Editing a nanobody against an AraC/XylS-type helix-turn-helix protein

The target is an HTH araC/xylS-type domain-containing protein from Niastella, and the sequence used may be just one domain of it.

Target sequence: MNKDEPQPEADSANVDLIRSRLNNFMLQQQPFLKPHYKLKDLAEDLQMPLHQLSAFLNKRLGMHFTDYLNQFRIKYCEDLIKNEKPGKINMKDLVAKCGFHNRNTFTTAFKKFTGKTPSDYVRNRLYM

The binder is a nanobody (VHH), starting from: EVQLVESGGGLVQAGGSLRLSCVASGIDYNSPTMAWYRQPPGNERDWVATIYNVGTNYADSVKGRFTVSRDNAKNTLYLQMNSLEPEDTATYYCWDLMRSIWGQGTLVTVSS

The site is mostly helical, taking in the target's Arg19, the stretch from Asn58 to Met63, a helix face around Asp67 and Gln71, and Lys111 to Gly115. Numbering is sequential along each chain, with no antibody scheme applied. Nothing here is measured: every structure and outcome comes from a prediction model. Each step edits the incumbent, the best design so far, and is compared with it.

1. Asn57→Lys, in the binder's CDR2, ranks far lower. Asn57 hydrogen-bonds to the backbone of the target's Gly62, whereas lysine only rests against that residue. The longer, charged side chain seems poorly suited to so close a backbone contact.

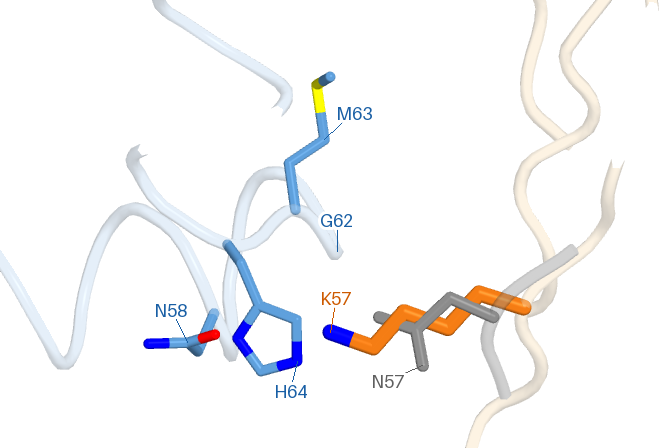
Asn57→Lys near the target's Gly62 and Met63, with the old side chain gray, the new one orange and target residues blue. Dashes in these pictures mark polar contacts in a single prediction; a bond that most other predictions lack is treated as absent in the text.

2. Tyr52→Gln, also in CDR2, ranks worse. The tyrosine lies against the target's Met63, Asp67, Lys112 and Phe113, while glutamine only grazes this patch, and the binder's Asn53 loses its backbone bond to Lys112. A broad ring probably fills the space and steadies the loop better than a flexible amide.

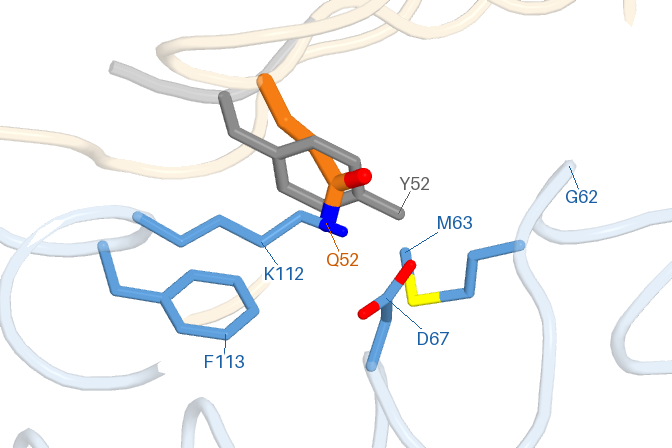
Tyr52→Gln with the target's Met63, Asp67, Lys112 and Phe113.

3. Val54→Asp in CDR2 is predicted to weaken binding greatly. Valine touches the target's Lys111 and pairs backbone to backbone with Lys112. Aspartate holds no lasting contact despite those nearby positive charges, and Asn53 lets go of Lys112 too, suggesting that loop shape matters more here than charge.

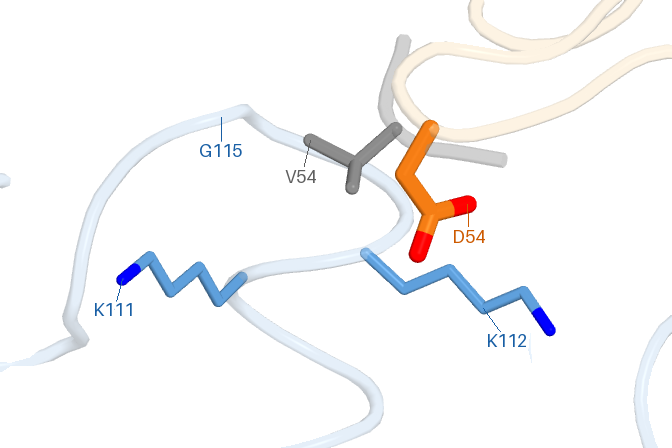
Val54→Asp beside the target's Lys111 and Lys112.

4. Ser100→Val, in CDR3, ranks lower. Serine just brushes the target's Arg19 and Asn23, and valine settles against Arg19. The added contact does not explain the drop, though a nonpolar group may be a poor match for these polar neighbours.

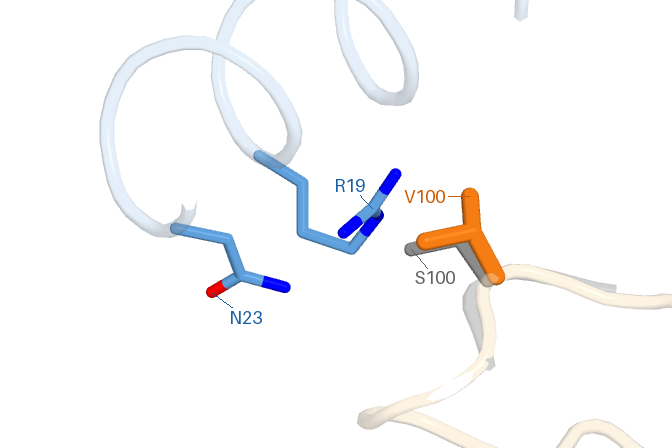
Ser100→Val with the target's Arg19 and Asn23.

5. With Asn53→Asp in CDR2, the design ranks far worse. Asparagine pairs its backbone with the target's Lys112, hydrogen-bonds to the Phe113 backbone, and sits against Phe113 and Thr114. The aspartate variant has no reliable predicted placement. It is similar in size, so the new charge or the lost hydrogen-bond donor may be responsible.

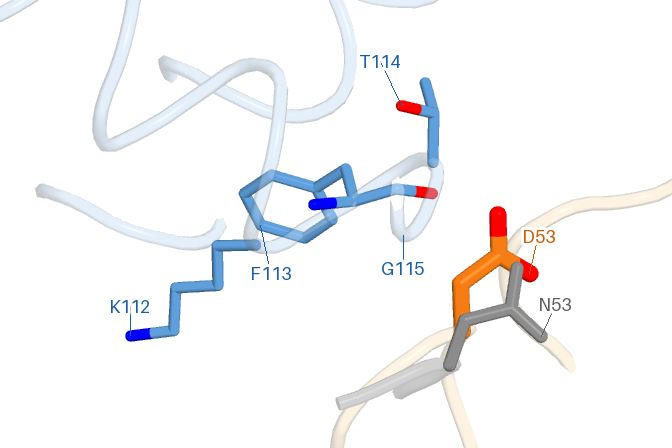
Asn53→Asp by the target's Lys112, Phe113 and Thr114.

6. Asn53→Trp ranks far lower. Tryptophan keeps all of asparagine's contacts, and the binder's Leu97 even gains some with the target's Asn23, Met63 and Gln71. The contacts leave this result unexplained.

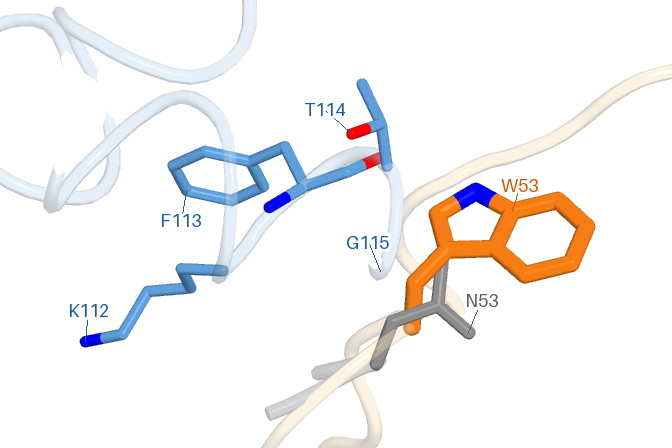
Asn53→Trp alongside target residues Lys112 to Gly115.

7. A large weakening of binding is predicted for Val54→Tyr. The ring lies on the target's Lys112 and Phe113, but valine's Lys111 contact disappears, as do the backbone bonds from positions 53 and 54 to Lys112. The extra bulk appears to push the loop out of register.

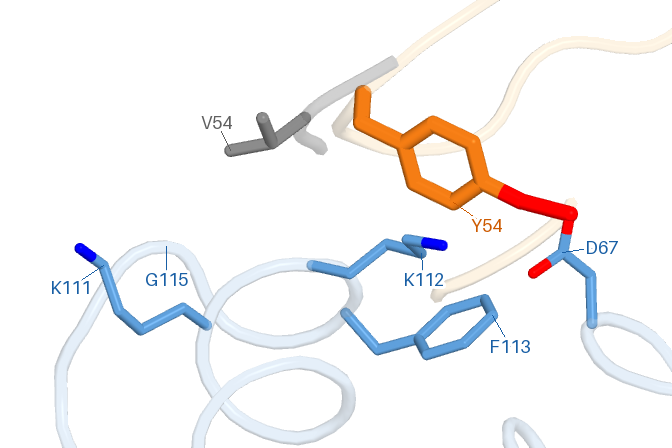
Val54→Tyr with the target's Lys111, Lys112 and Phe113.

8. Asn53→Val ranks far worse. Valine still meets the target's Phe113 and Thr114 but makes neither of asparagine's hydrogen bonds. Elsewhere the binder's Pro32 leaves Phe113 and Asn57 loses its bond to Gly62, so the branched side chain may disturb more than its own position.

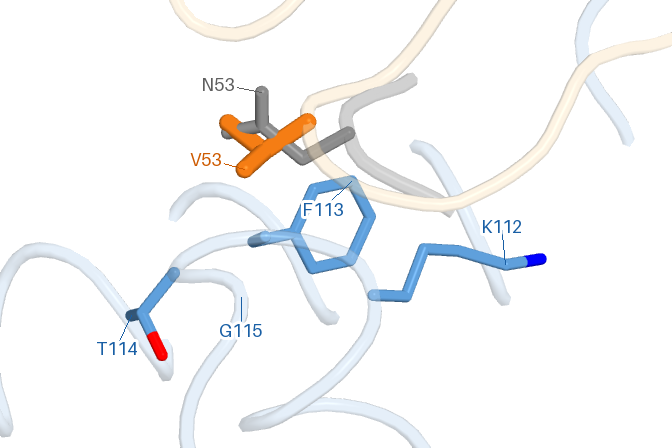
Asn53→Val near the target's Phe113 and Thr114.

9. Asn53→Leu puts the design far lower in rank. Leucine keeps the backbone pairing with the target's Lys112 and the contacts with Phe113 and Thr114, but not the bond to the Phe113 backbone. In CDR1, Pro32 and Thr33 slip off Phe113 and Met63, respectively. Taken together, the variants so far suggest that position 53 prefers a neutral, polar group.

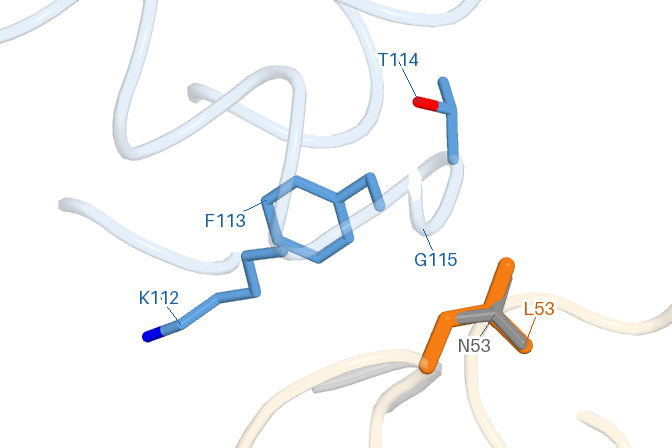
Asn53→Leu with the target's Lys112, Phe113 and Thr114.

10. Asn57→Ser is predicted to weaken binding substantially. Serine still hydrogen-bonds to the target's Gly62 backbone, yet the binder's Thr33 loses Met63 and Arg45 loses its backbone bond to Arg60. Keeping the Gly62 bond is evidently not enough, and asparagine's particular reach may matter.

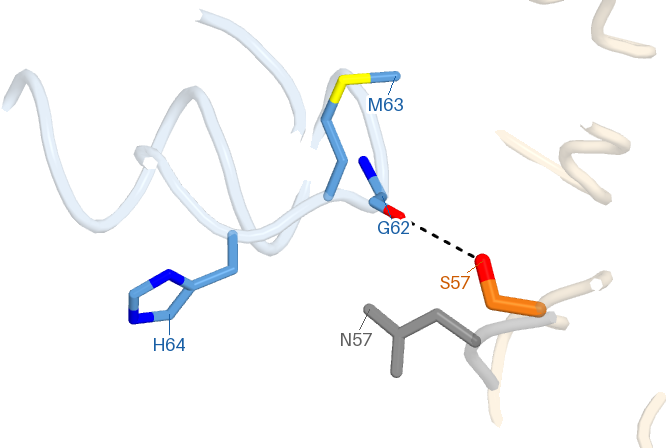
Asn57→Ser beside the target's Gly62 and Met63.

11. Tyr52→Asp ranks far worse. Aspartate keeps no stable hold on the patch the ring covered, and the framework's Glu44 loses its salt bridge to the target's Arg60. A short acid offers little nonpolar surface to Met63 and Phe113 and may be repelled by Asp67.

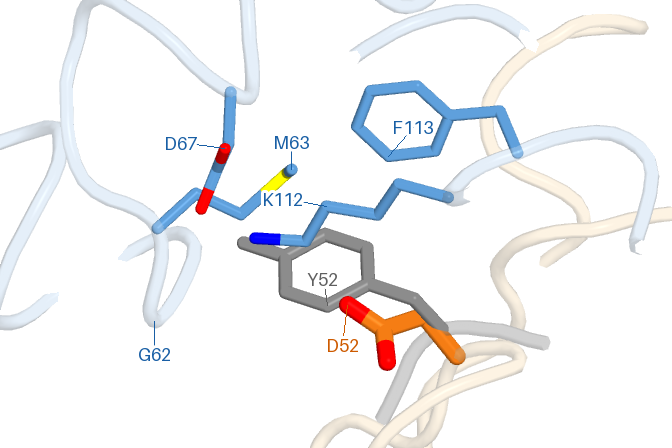
Tyr52→Asp amid the target's Met63, Asp67 and Phe113.

12. Thr50→Ala, in CDR2, ranks far lower. Threonine hydrogen-bonds to the target's Gly62 backbone, and with alanine the complex cannot be modelled with confidence. The hydroxyl is plausibly an anchor, since glycine leaves its backbone unusually accessible.

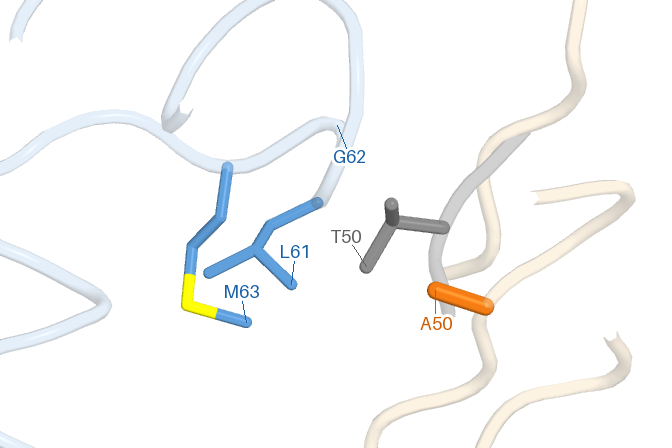
Thr50→Ala with the target's Leu61, Gly62 and Met63.

13. Together, Tyr52→Phe and Asn57→His rank worse. Phenylalanine retains the target's Asp67, Lys112 and Phe113, and histidine retains the Gly62 bond, but Met63 loses contact with both position 52 and the binder's Thr33. That loss may be the cost, though it cannot be assigned to either edit.

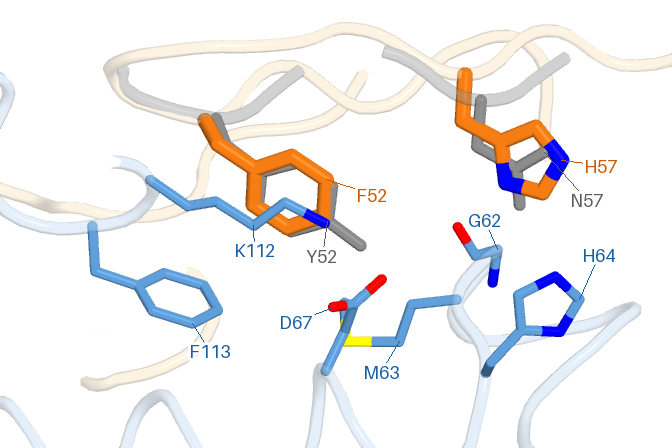
Tyr52→Phe and Asn57→His with the target's Gly62, Met63, Asp67 and Phe113.

14. Pro32→Leu in CDR1, combined with Asn53→Gln, ranks higher. Leucine keeps proline's contact with the target's Phe113 and also reaches Lys75. Glutamine gives up the bond to the Phe113 backbone, but preserves the Lys112 pairing, stays against Phe113 and Thr114, and extends to Gly115. A longer neutral amide and a larger nonpolar side chain may cover this region better, although neither is tested alone. Both edits are carried forward in the new incumbent.

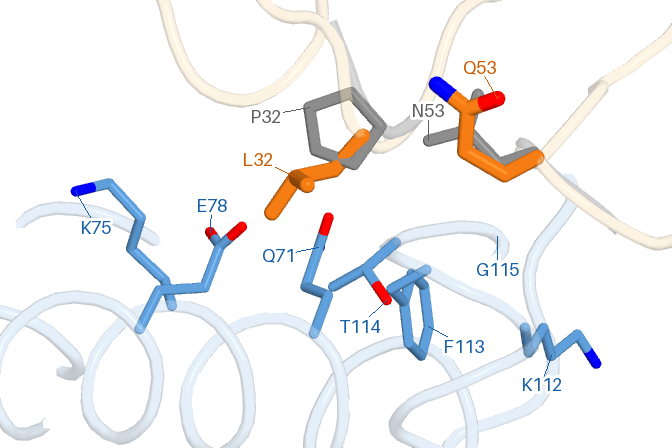
Pro32→Leu and Asn53→Gln with the target's Lys75 and Lys112 to Gly115.

15. Pairing Tyr52→Ile with Leu97→Pro, in CDR3, is predicted to weaken binding sharply. Isoleucine touches the target's Lys112 and Phe113 but misses Met63 and Asp67, and proline, like leucine, only skims the surface. The binder's Thr50 switches its bond from Gly62 to Leu61, and Gln53 unpairs from Lys112. Losing the ring would fit earlier steps, but proline's rigidity could also contribute.

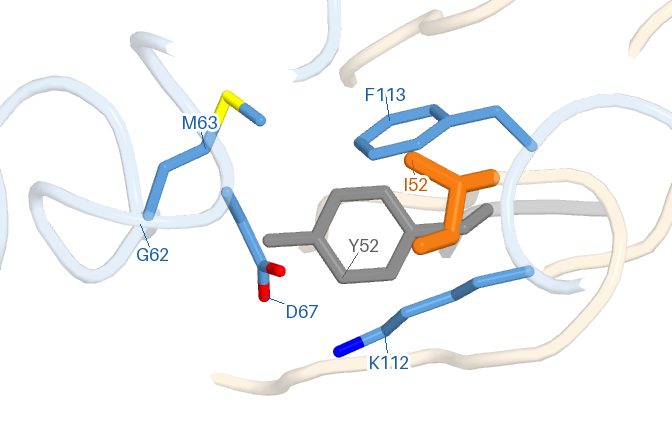
Tyr52→Ile with the target's Met63, Asp67, Lys112 and Phe113.

16. Leu97→Tyr ranks better. Where leucine hardly meets the target's Asn23, Met63 and Gln71, tyrosine lies against Leu61 and Met63 and hydrogen-bonds to the Leu61 backbone. A ring with a polar tip seems well matched to nonpolar side chains beside accessible backbone. The binder's Tyr52 gains a bond to Asp67, while Thr33 loses its bond to Gln71. Tyr97 joins the incumbent.

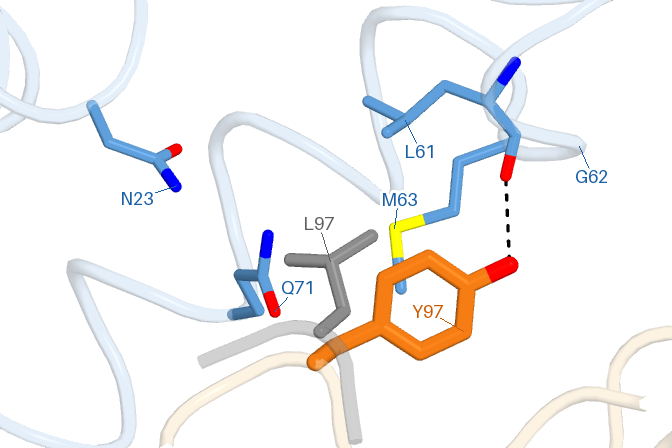
Leu97→Tyr with the target's Asn23, Leu61, Met63 and Gln71.

17. Ser31→Gly in CDR1, made with Tyr52→Val, ranks far lower. Serine's faint contact with the target's Glu78 and Phe113 goes. Valine keeps Lys112 and Phe113 but loses Met63 and Asp67, and the binder's Thr50 no longer bonds to Gly62. The resemblance to step 15 points toward the missing ring, although the glycine's effect is not isolated.

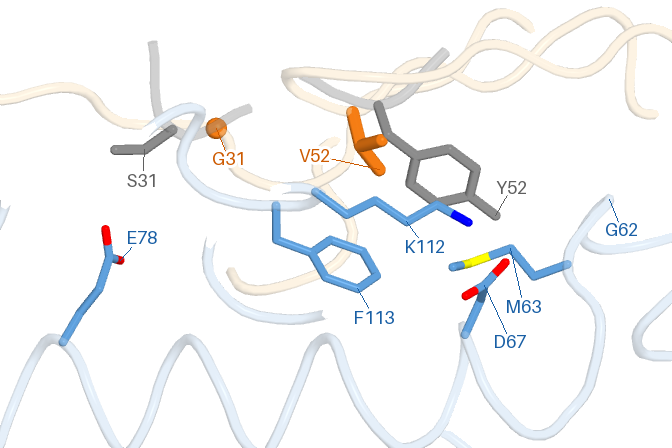
Ser31→Gly and Tyr52→Val with the target's Met63, Asp67, Glu78 and Phe113.

18. Ser100→Gln is predicted to strengthen binding. Serine is at the edge of contact with the target's Asn23, and the longer glutamine rests against it. The binder's Thr33 recovers its bond to Gln71, and Leu32 settles on Lys75 and Phe113 again. Reach combined with polarity may suit this spot better than valine did, though that edit was made in an earlier incumbent. Gln100 is kept.

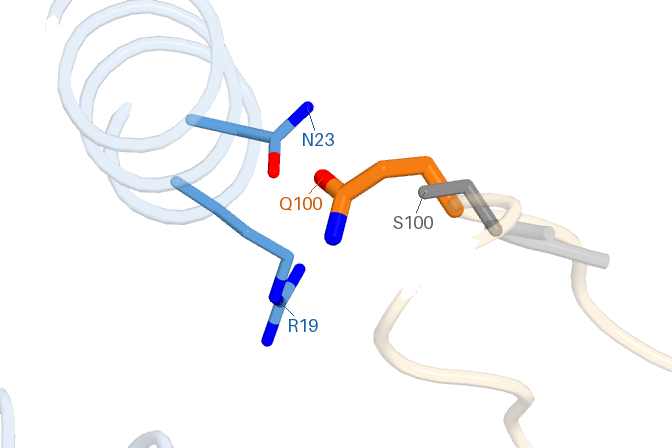
Ser100→Gln with the target's Arg19 and Asn23.

The best design overall carries Pro32→Leu, Asn53→Gln, Leu97→Tyr and Ser100→Gln. It ranks far higher than the start, and its interface is predicted with confidence.

Final sequence: EVQLVESGGGLVQAGGSLRLSCVASGIDYNSLTMAWYRQPPGNERDWVATIYQVGTNYADSVKGRFTVSRDNAKNTLYLQMNSLEPEDTATYYCWDYMRQIWGQGTLVTVSS

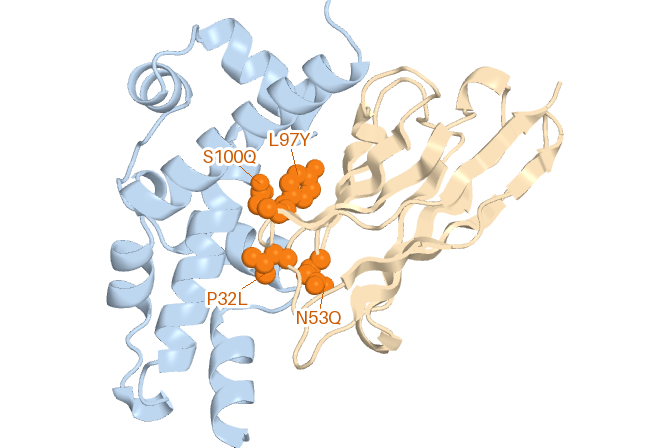
The whole final complex, with the target pale blue, the binder pale orange and side chains that differ from the start as orange spheres.

The predictions favor a binder that grips two stretches of target backbone. At Arg60 to Gly62, the binder's Tyr37, Thr50, Asn57 and Tyr97 supply hydrogen bonds, with Glu44 forming a salt bridge to Arg60. At Lys112, binder positions 53 and 54 pair backbone to backbone, which appears to work best with a neutral amide at 53 and a compact valine at 54. Between these stretches, Tyr52 spans the target's Met63, Asp67, Lys112 and Phe113, and every design that replaces it ranks lower.

Around this core, the predictions favor tyrosine at binder position 97 against Leu61 and Met63, and glutamine at 100 reaching Asn23. Leucine at 32 suits Lys75 and Phe113, at least in company with Gln53. They disfavor aspartate at 52, 53 or 54, the hydrophobic replacements tried at 53, tyrosine at 54, valine at 100, and substitutions of Thr50 or Asn57, even some that preserve the hydrogen bond.